The target was UPF0342 protein gbs1446 from Streptococcus agalactiae serotype III.

Target sequence: MANVYDLANELERAVRALPEYQAVLTAKAAIENDADAQVLWQDFLAAQSKVQEMMQSGQMPSQEEQDEMSKLGEKIESNDLLKVYFDHQQRLSVYMSDIEKIVFAPMQDLM

Starting antibody Fv, with each chain numbered sequentially: VH: QVQLQESGPGLVKPSETLSLTCTVSGFSVSSASWHWVRQAPGKGLEWLGVIRKSGSIEYNTPFTSRLTISVDTSKNQFSLKLSSVTAADTAVYYCARQSGGRQLHWGQGTLVTVSS VL: EIVLTQSPDFQSVTPKEKVTITCRASQSVLGLLHWYQQKPDQSPKLLIKHASDLQSGIPSRFSGSGSGTDFTLTINSLEAEDAATYYCQQSISAPFTFGQGTKLEIK

The two are predicted to dock like this:
Amino acid sequence: MANVYDLANELERAVRALPEYQAVLTAKAAIENDADAQVLWQDFLAAQSKVQEMMQSGQMPSQEEQDEMSKLGEKIESNDLLKVYFDHQQRLSVYMSDIEKIVFAPMQDLM
Amino acid sequence: QVQLQESGPGLVKPSETLSLTCTVSGFSVSSASWHWVRQAPGKGLEWLGVIRKSGSIEYNTPFTSRLTISVDTSKNQFSLKLSSVTAADTAVYYCARQSGGRQLHWGQGTLVTVSS
Amino acid sequence: EIVLTQSPDFQSVTPKEKVTITCRASQSVLGLLHWYQQKPDQSPKLLIKHASDLQSGIPSRFSGSGSGTDFTLTINSLEAEDAATYYCQQSISAPFTFGQGTKLEIK
Repeated sequence: MANVYDLANELERAVRALPEYQAVLTAKAAIENDADAQVLWQDFLAAQSKVQEMMQSGQMPSQEEQDEMSKLGEKIESNDLLKVYFDHQQRLSVYMSDIEKIVFAPMQDLM
Repeated sequence: QVQLQESGPGLVKPSETLSLTCTVSGFSVSSASWHWVRQAPGKGLEWLGVIRKSGSIEYNTPFTSRLTISVDTSKNQFSLKLSSVTAADTAVYYCARQSGGRQLHWGQGTLVTVSS
Repeated sequence: EIVLTQSPDFQSVTPKEKVTITCRASQSVLGLLHWYQQKPDQSPKLLIKHASDLQSGIPSRFSGSGSGTDFTLTINSLEAEDAATYYCQQSISAPFTFGQGTKLEIK
């Protein structure tokens, strides 16, 4: 019987072999190799960082900021590389959340 | 409605430069990515290159030393130059617009014959 | 570069019959695979985008399926006007590549 660390390493390898993990890697590589998609990707990252800073400081976005975010969202939805990336990422995130619950269940029993 | 029309000489001598222009109607040339594709008589489709909305250009590997793609925003056109042509460059040349879904919307095509 | 291989290269078919054309990619293109129809002396015309999405104005007898590496174009009841050469094209990465084409003729 493998020890706990061996099982954790097996889980990591199994996650990397998931079709959804491989699809996210494929989509990420496609975005990185497309200059137009890369511009949208950087805009998305900047917007995400700005929203996180606002939430941490308790600020609400202005109407102008809301309009800019909405326009960016429309551009992202119209770009097939970003759409494919987020679609697969969402499915992978659900899978990872399920795995986290299983792994963390023993800790809940100690409460 | 977006329309694409290729134009240029139908006959080019070997070793000279093939030069084509695609005129865009109903859409700004600065707002999309633009492709050149060719088809030799009786053969399949061969992708030549793209100029992206960002201005980034990519050529298919066999053409990197001979192919130039450019945009003229004032005329709403984009162009192709292929240097040092041979009979193997005889083909119908298509310009195409890349939609956001990354499929292509094609012009009518123009035949270019390379012959002495 | 991603190689697309179509099958068959050529098919002679009877009107009203079902036609199936396949396209196999050398590596995953996810769902970024498109189908074009080209009639003699015409430019290619988009039929299906994103493997299965029928382009506006295209008759419903055309359909597409597949993902990853294996894709199929189906013509469910062939009409005489469908005699043409059909190409698949991947758009996940440059260089954009095309299948070698499938020529359909009507018996």

All structures and effects on binding were predicted rather than measured, and may be mistaken.

The first design, heavy S54N, probably ranked lower than the starting sequence and was set aside. In CDR-H2, Ser54 had hydrogen-bonded to target Asp36 through both its backbone and its side chain. Asparagine kept a side-chain bond but lost the backbone one, perhaps because the longer residue shifted the loop.

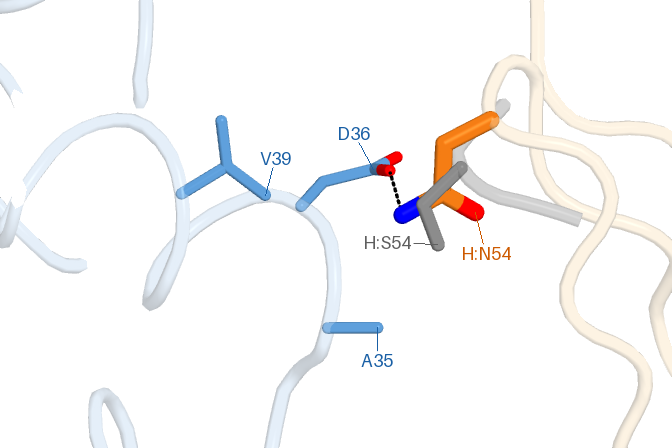
Heavy S54N near target Ala35, Asp36 and Val39, with the old side chain in gray, the new one in orange and target residues in blue. In every panel, a dashed line is a polar contact in that particular model; only those that persist from model to model count as bonds in the text.

With light G31E, predicted binding was stronger. Gly31 in CDR-L1 had made no stable contact, whereas glutamate reached a target helix, lay against Val84 and hydrogen-bonded to His88. These gains apparently outweighed any repulsion from nearby target Asp87. This design became the parent sequence.

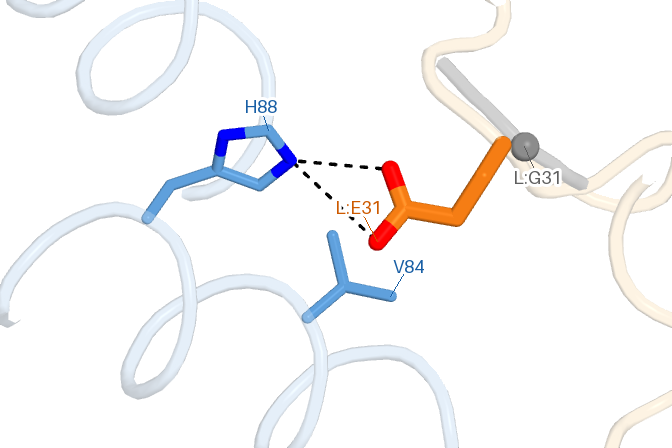
Light G31E beside target Val84 and His88.

Light S93N left the ranking about the same. The CDR-L3 serine had no lasting contact, and asparagine only grazed target Ala30 and Asn33. Light Leu30 gained contact with target His88, while heavy Gly100 lost its backbone bond to target Asp80 and light His50 lost its packing there. The substitution was not retained.

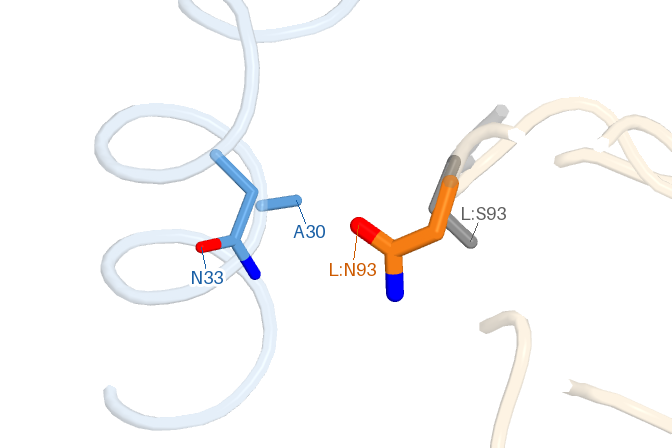
Light S93N with target Ala30 and Asn33.

Heavy S54G ranked level with the parent sequence and was not adopted. Glycine gave up the side-chain bond to target Asp36 but, unlike asparagine, preserved the backbone bond. Neighboring hydrogen bonds rearranged: heavy Ser56 replaced Lys53 at target Asp36, and heavy Gly101 and Arg102 replaced Gly100 at target Asp80. The hydroxyl at position 54 therefore seemed dispensable.

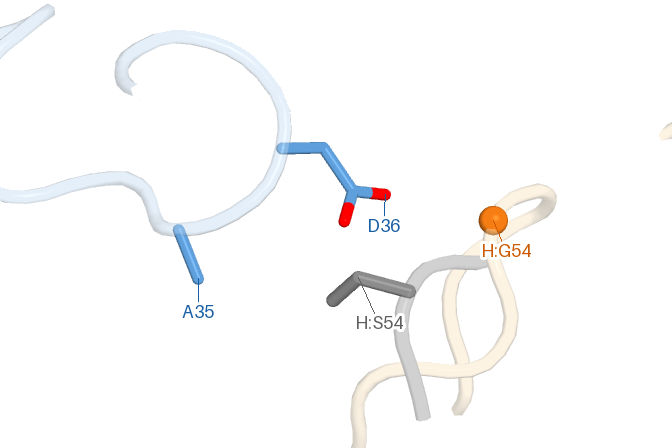
Heavy S54G next to target Ala35 and Asp36.

Light S28D was expected to hurt binding and was discarded. Ser28 in CDR-L1 had only brushed target Thr26, and aspartate fitted against it more closely, so the contacts did not explain the decline. One possibility was that the carboxylate shed some surrounding water without gaining a hydrogen bond in return.

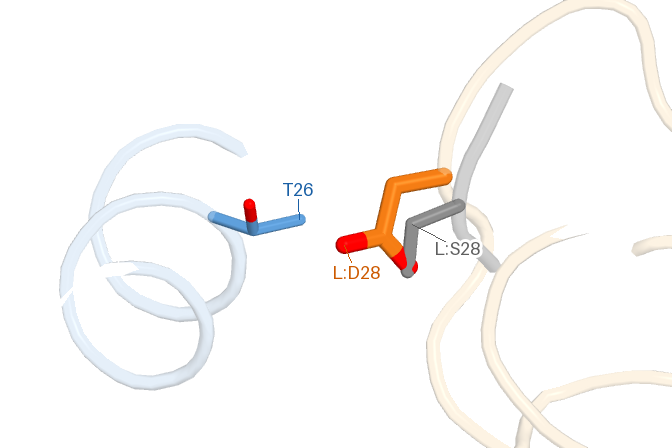
Light S28D beside target Thr26.

For light E31Y, predicted binding was far weaker. Glutamate had engaged target Val84 and His88, but with tyrosine the antibody could not be placed reliably on the target. Since glycine had been tolerated here without those contacts, the bulky ring may itself have been a poor fit. Glu31 stayed.

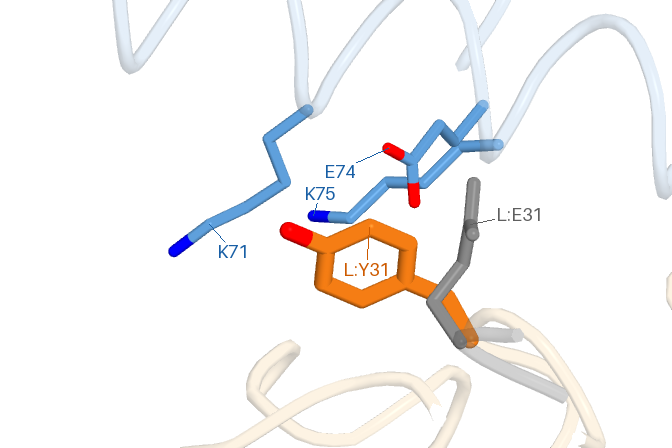
Light E31Y, with the parent antibody overlaid on the new pose near target Lys71, Glu74 and Lys75.

Heavy R52Y + R102Y made little difference to the ranking. Both arginines, in CDR-H2 and CDR-H3 respectively, had formed salt bridges with target Asp34. Tyr52 instead lay along target Asp34, Ala35 and Asp36, while Tyr102 hydrogen-bonded to target Asp34 and Asn79 and maintained the packing against Asp80 and Leu81. Heavy Gln98, Gly101 and Gln103 gained hydrogen bonds to the target, and heavy Ser54 lost its bonds to Asp36. Ring packing and neutral hydrogen bonds seemed to compensate for the missing charge pairs. The parent sequence kept its arginines.

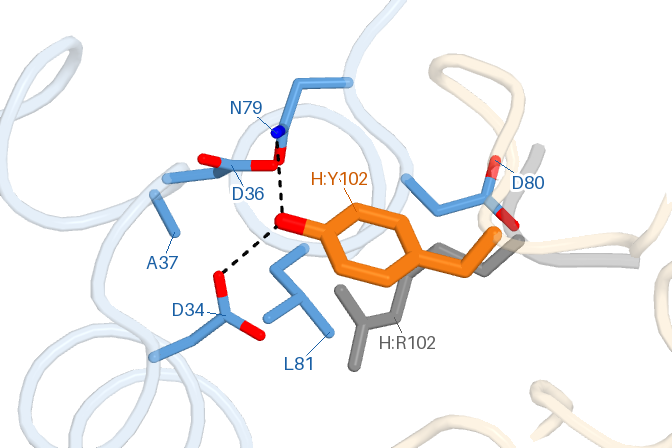
Heavy R102Y among target Asp34, Asn79, Asp80 and Leu81.

The design combining heavy R102L + light E31I ranked far lower and was rejected. These aliphatic side chains could reproduce neither the salt bridge from Arg102 to target Asp34 nor the hydrogen bond from Glu31 to target His88, and no dependable binding arrangement emerged. Losing polar anchors on both chains was a plausible cause, although neither substitution could be blamed individually.

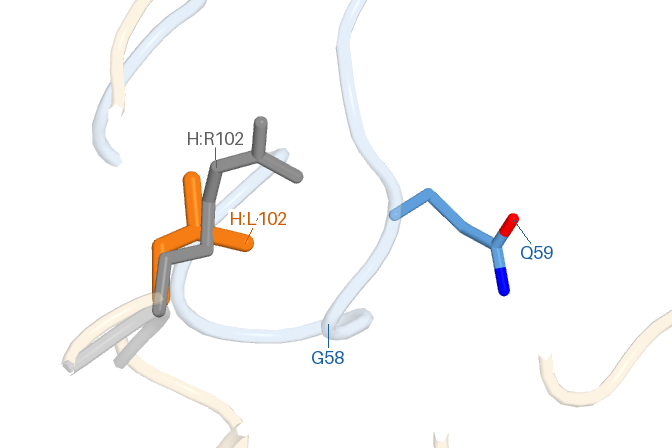
Heavy R102L, with the parent antibody overlaid on the new pose near target Gly58 and Gln59.

Predicted binding was essentially unchanged by heavy W34L. Neither tryptophan nor leucine at this CDR-H1 position made steady contact with the target. Elsewhere, heavy Gly100 and light His50 lost contacts with target Asp80, and light Glu31 was no longer close to target Asp87, with no evident net effect. Trp34 remained in place.

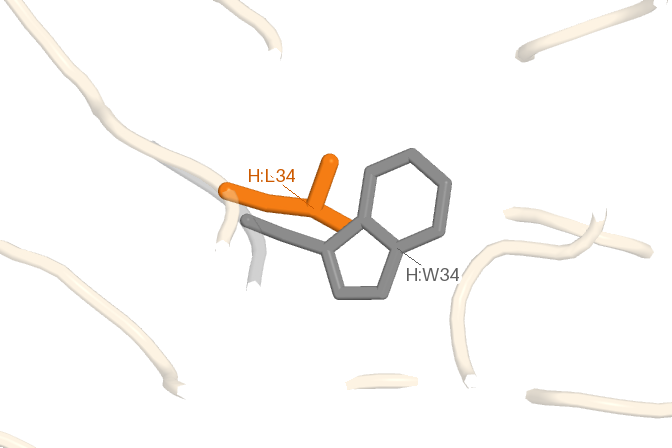
Heavy W34L, with no target residue near enough to be shown.

Heavy K53R was expected neither to help nor to hurt. This CDR-H2 position bonded to target Asp36 through its backbone, which arginine did just as lysine had. Exchanging one long, positive side chain for another added no contact, and the parent sequence stood.

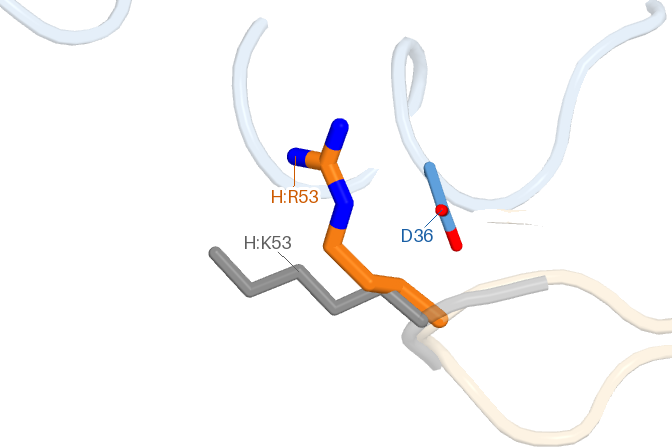
Heavy K53R near target Asp36.

Heavy G101E + light I92L ranked about as high as the parent sequence. In CDR-H3, glutamate rested against target Asp80, where glycine had only skimmed Ser78 and Asp80. In CDR-L3, leucine kept the contact with target Ala30 and extended to Thr26. Bringing two acidic residues together may have offset the extra packing, but the effects could not be separated. Neither substitution was carried forward.

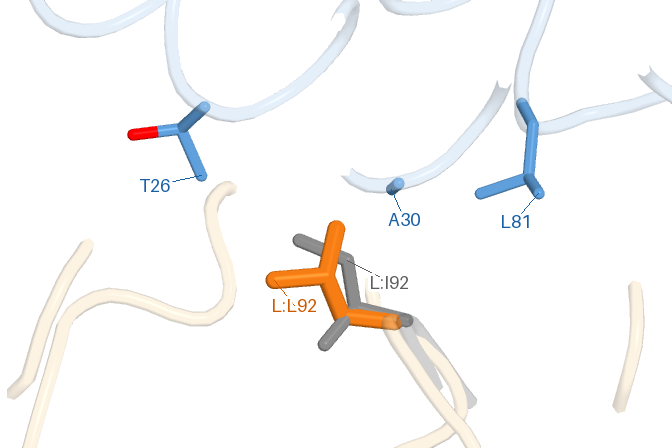
Light I92L with target Thr26, Ala30 and Leu81.

Light I92W was expected to hurt greatly and was dropped. Isoleucine had sat against target Ala30, whereas the tryptophan design had no trustworthy placement. Because leucine had been tolerated in the preceding pair, this helix surface seemed to have room for a medium aliphatic side chain but not for an indole ring.

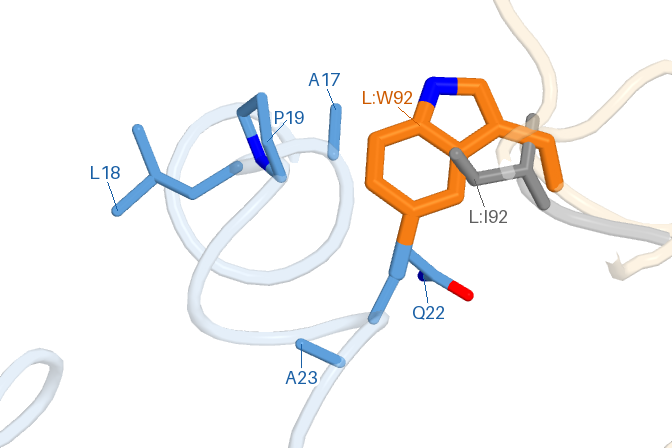
Light I92W, with the parent antibody overlaid on the new pose near target Leu18, Pro19 and Gln22.

Heavy S31D + G100D ranked higher and became the parent sequence. Heavy position 31, in CDR-H1, had no persistent target contact before or after. In CDR-H3, Asp100 settled against target Ser78, replacing the bond between the backbones of Gly100 and target Asp80. Light Glu31 also ceased to lie near target Asp87, but that had happened in designs that ranked no higher. The contacts offered no clear explanation, and the credit belonged to the pair.

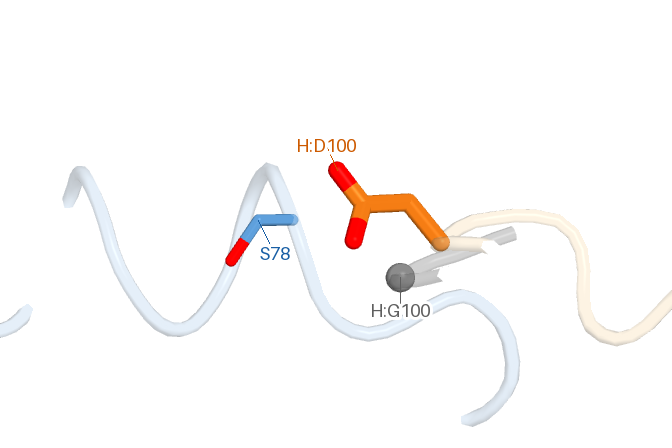
Heavy G100D beside target Ser78.

Heavy G101Y made predicted binding stronger and was kept. Gly101 had made only glancing contact with target Asp80, whereas Tyr101 formed a backbone hydrogen bond to it. Light Glu31 gained a salt bridge with target Arg91, although heavy Lys53 and Ser54 lost backbone bonds to target Asp36 and light His50 lost its hydrogen bond to Asp80. Replacing a flexible glycine may have steadied CDR-H3. Glutamate here had brought no gain, but it had carried a charge and been tried alongside another substitution in an earlier parent sequence.

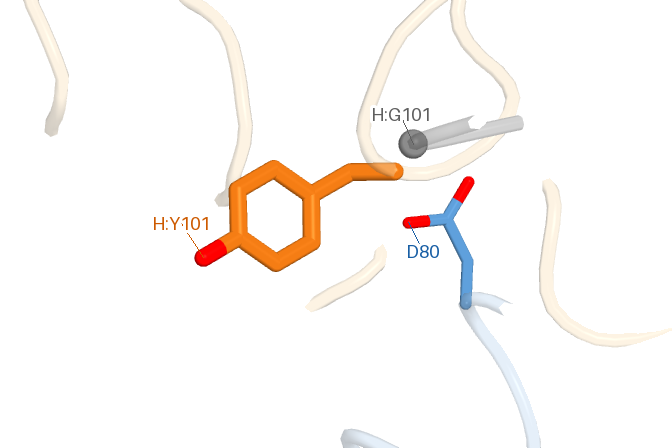
Heavy G101Y next to target Asp80.

The best design overall combined light G31E with heavy S31D + G100D + G101Y. It ranked far higher than the starting antibody, and its interface was predicted with confidence.

Final sequence: VH: QVQLQESGPGLVKPSETLSLTCTVSGFSVSDASWHWVRQAPGKGLEWLGVIRKSGSIEYNTPFTSRLTISVDTSKNQFSLKLSSVTAADTAVYYCARQSDYRQLHWGQGTLVTVSS VL: EIVLTQSPDFQSVTPKEKVTITCRASQSVLELLHWYQQKPDQSPKLLIKHASDLQSGIPSRFSGSGSGTDFTLTINSLEAEDAATYYCQQSISAPFTFGQGTKLEIK

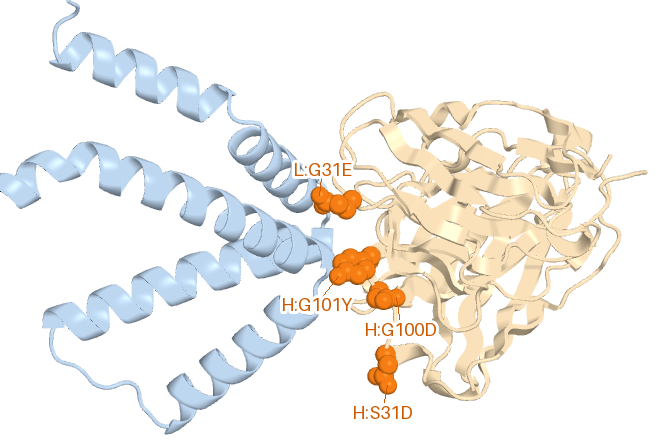
The whole final complex, with the target in pale blue, the antibody in pale orange and side chains that differ from the start as orange spheres.

The predictions favored a binder that met the target's acidic residues with a polar heavy-chain surface. Heavy Arg52 and Arg102 paired with target Asp34, although two tyrosines served about equally well. Heavy Ser54 and Ser56 hydrogen-bonded to target Asp36, and a small residue seemed preferable at position 54. Tyrosine was favored at heavy 101, where its backbone engaged target Asp80, as were aspartates at heavy 31 and 100 when introduced together.

On the light chain, the predictions favored medium aliphatic side chains against the target helices: Leu30 over Ala23, Thr26, Ala27 and His88, Leu32 against Val84, and Ile92 against Ala30. Light position 31 did best with glutamate, which could reach target His88 and Arg91. The predictions argued against large aromatic residues at light 31 and 92, aspartate at light 28, probably asparagine at heavy 54, and replacing both heavy Arg102 and light Glu31 with purely hydrophobic side chains.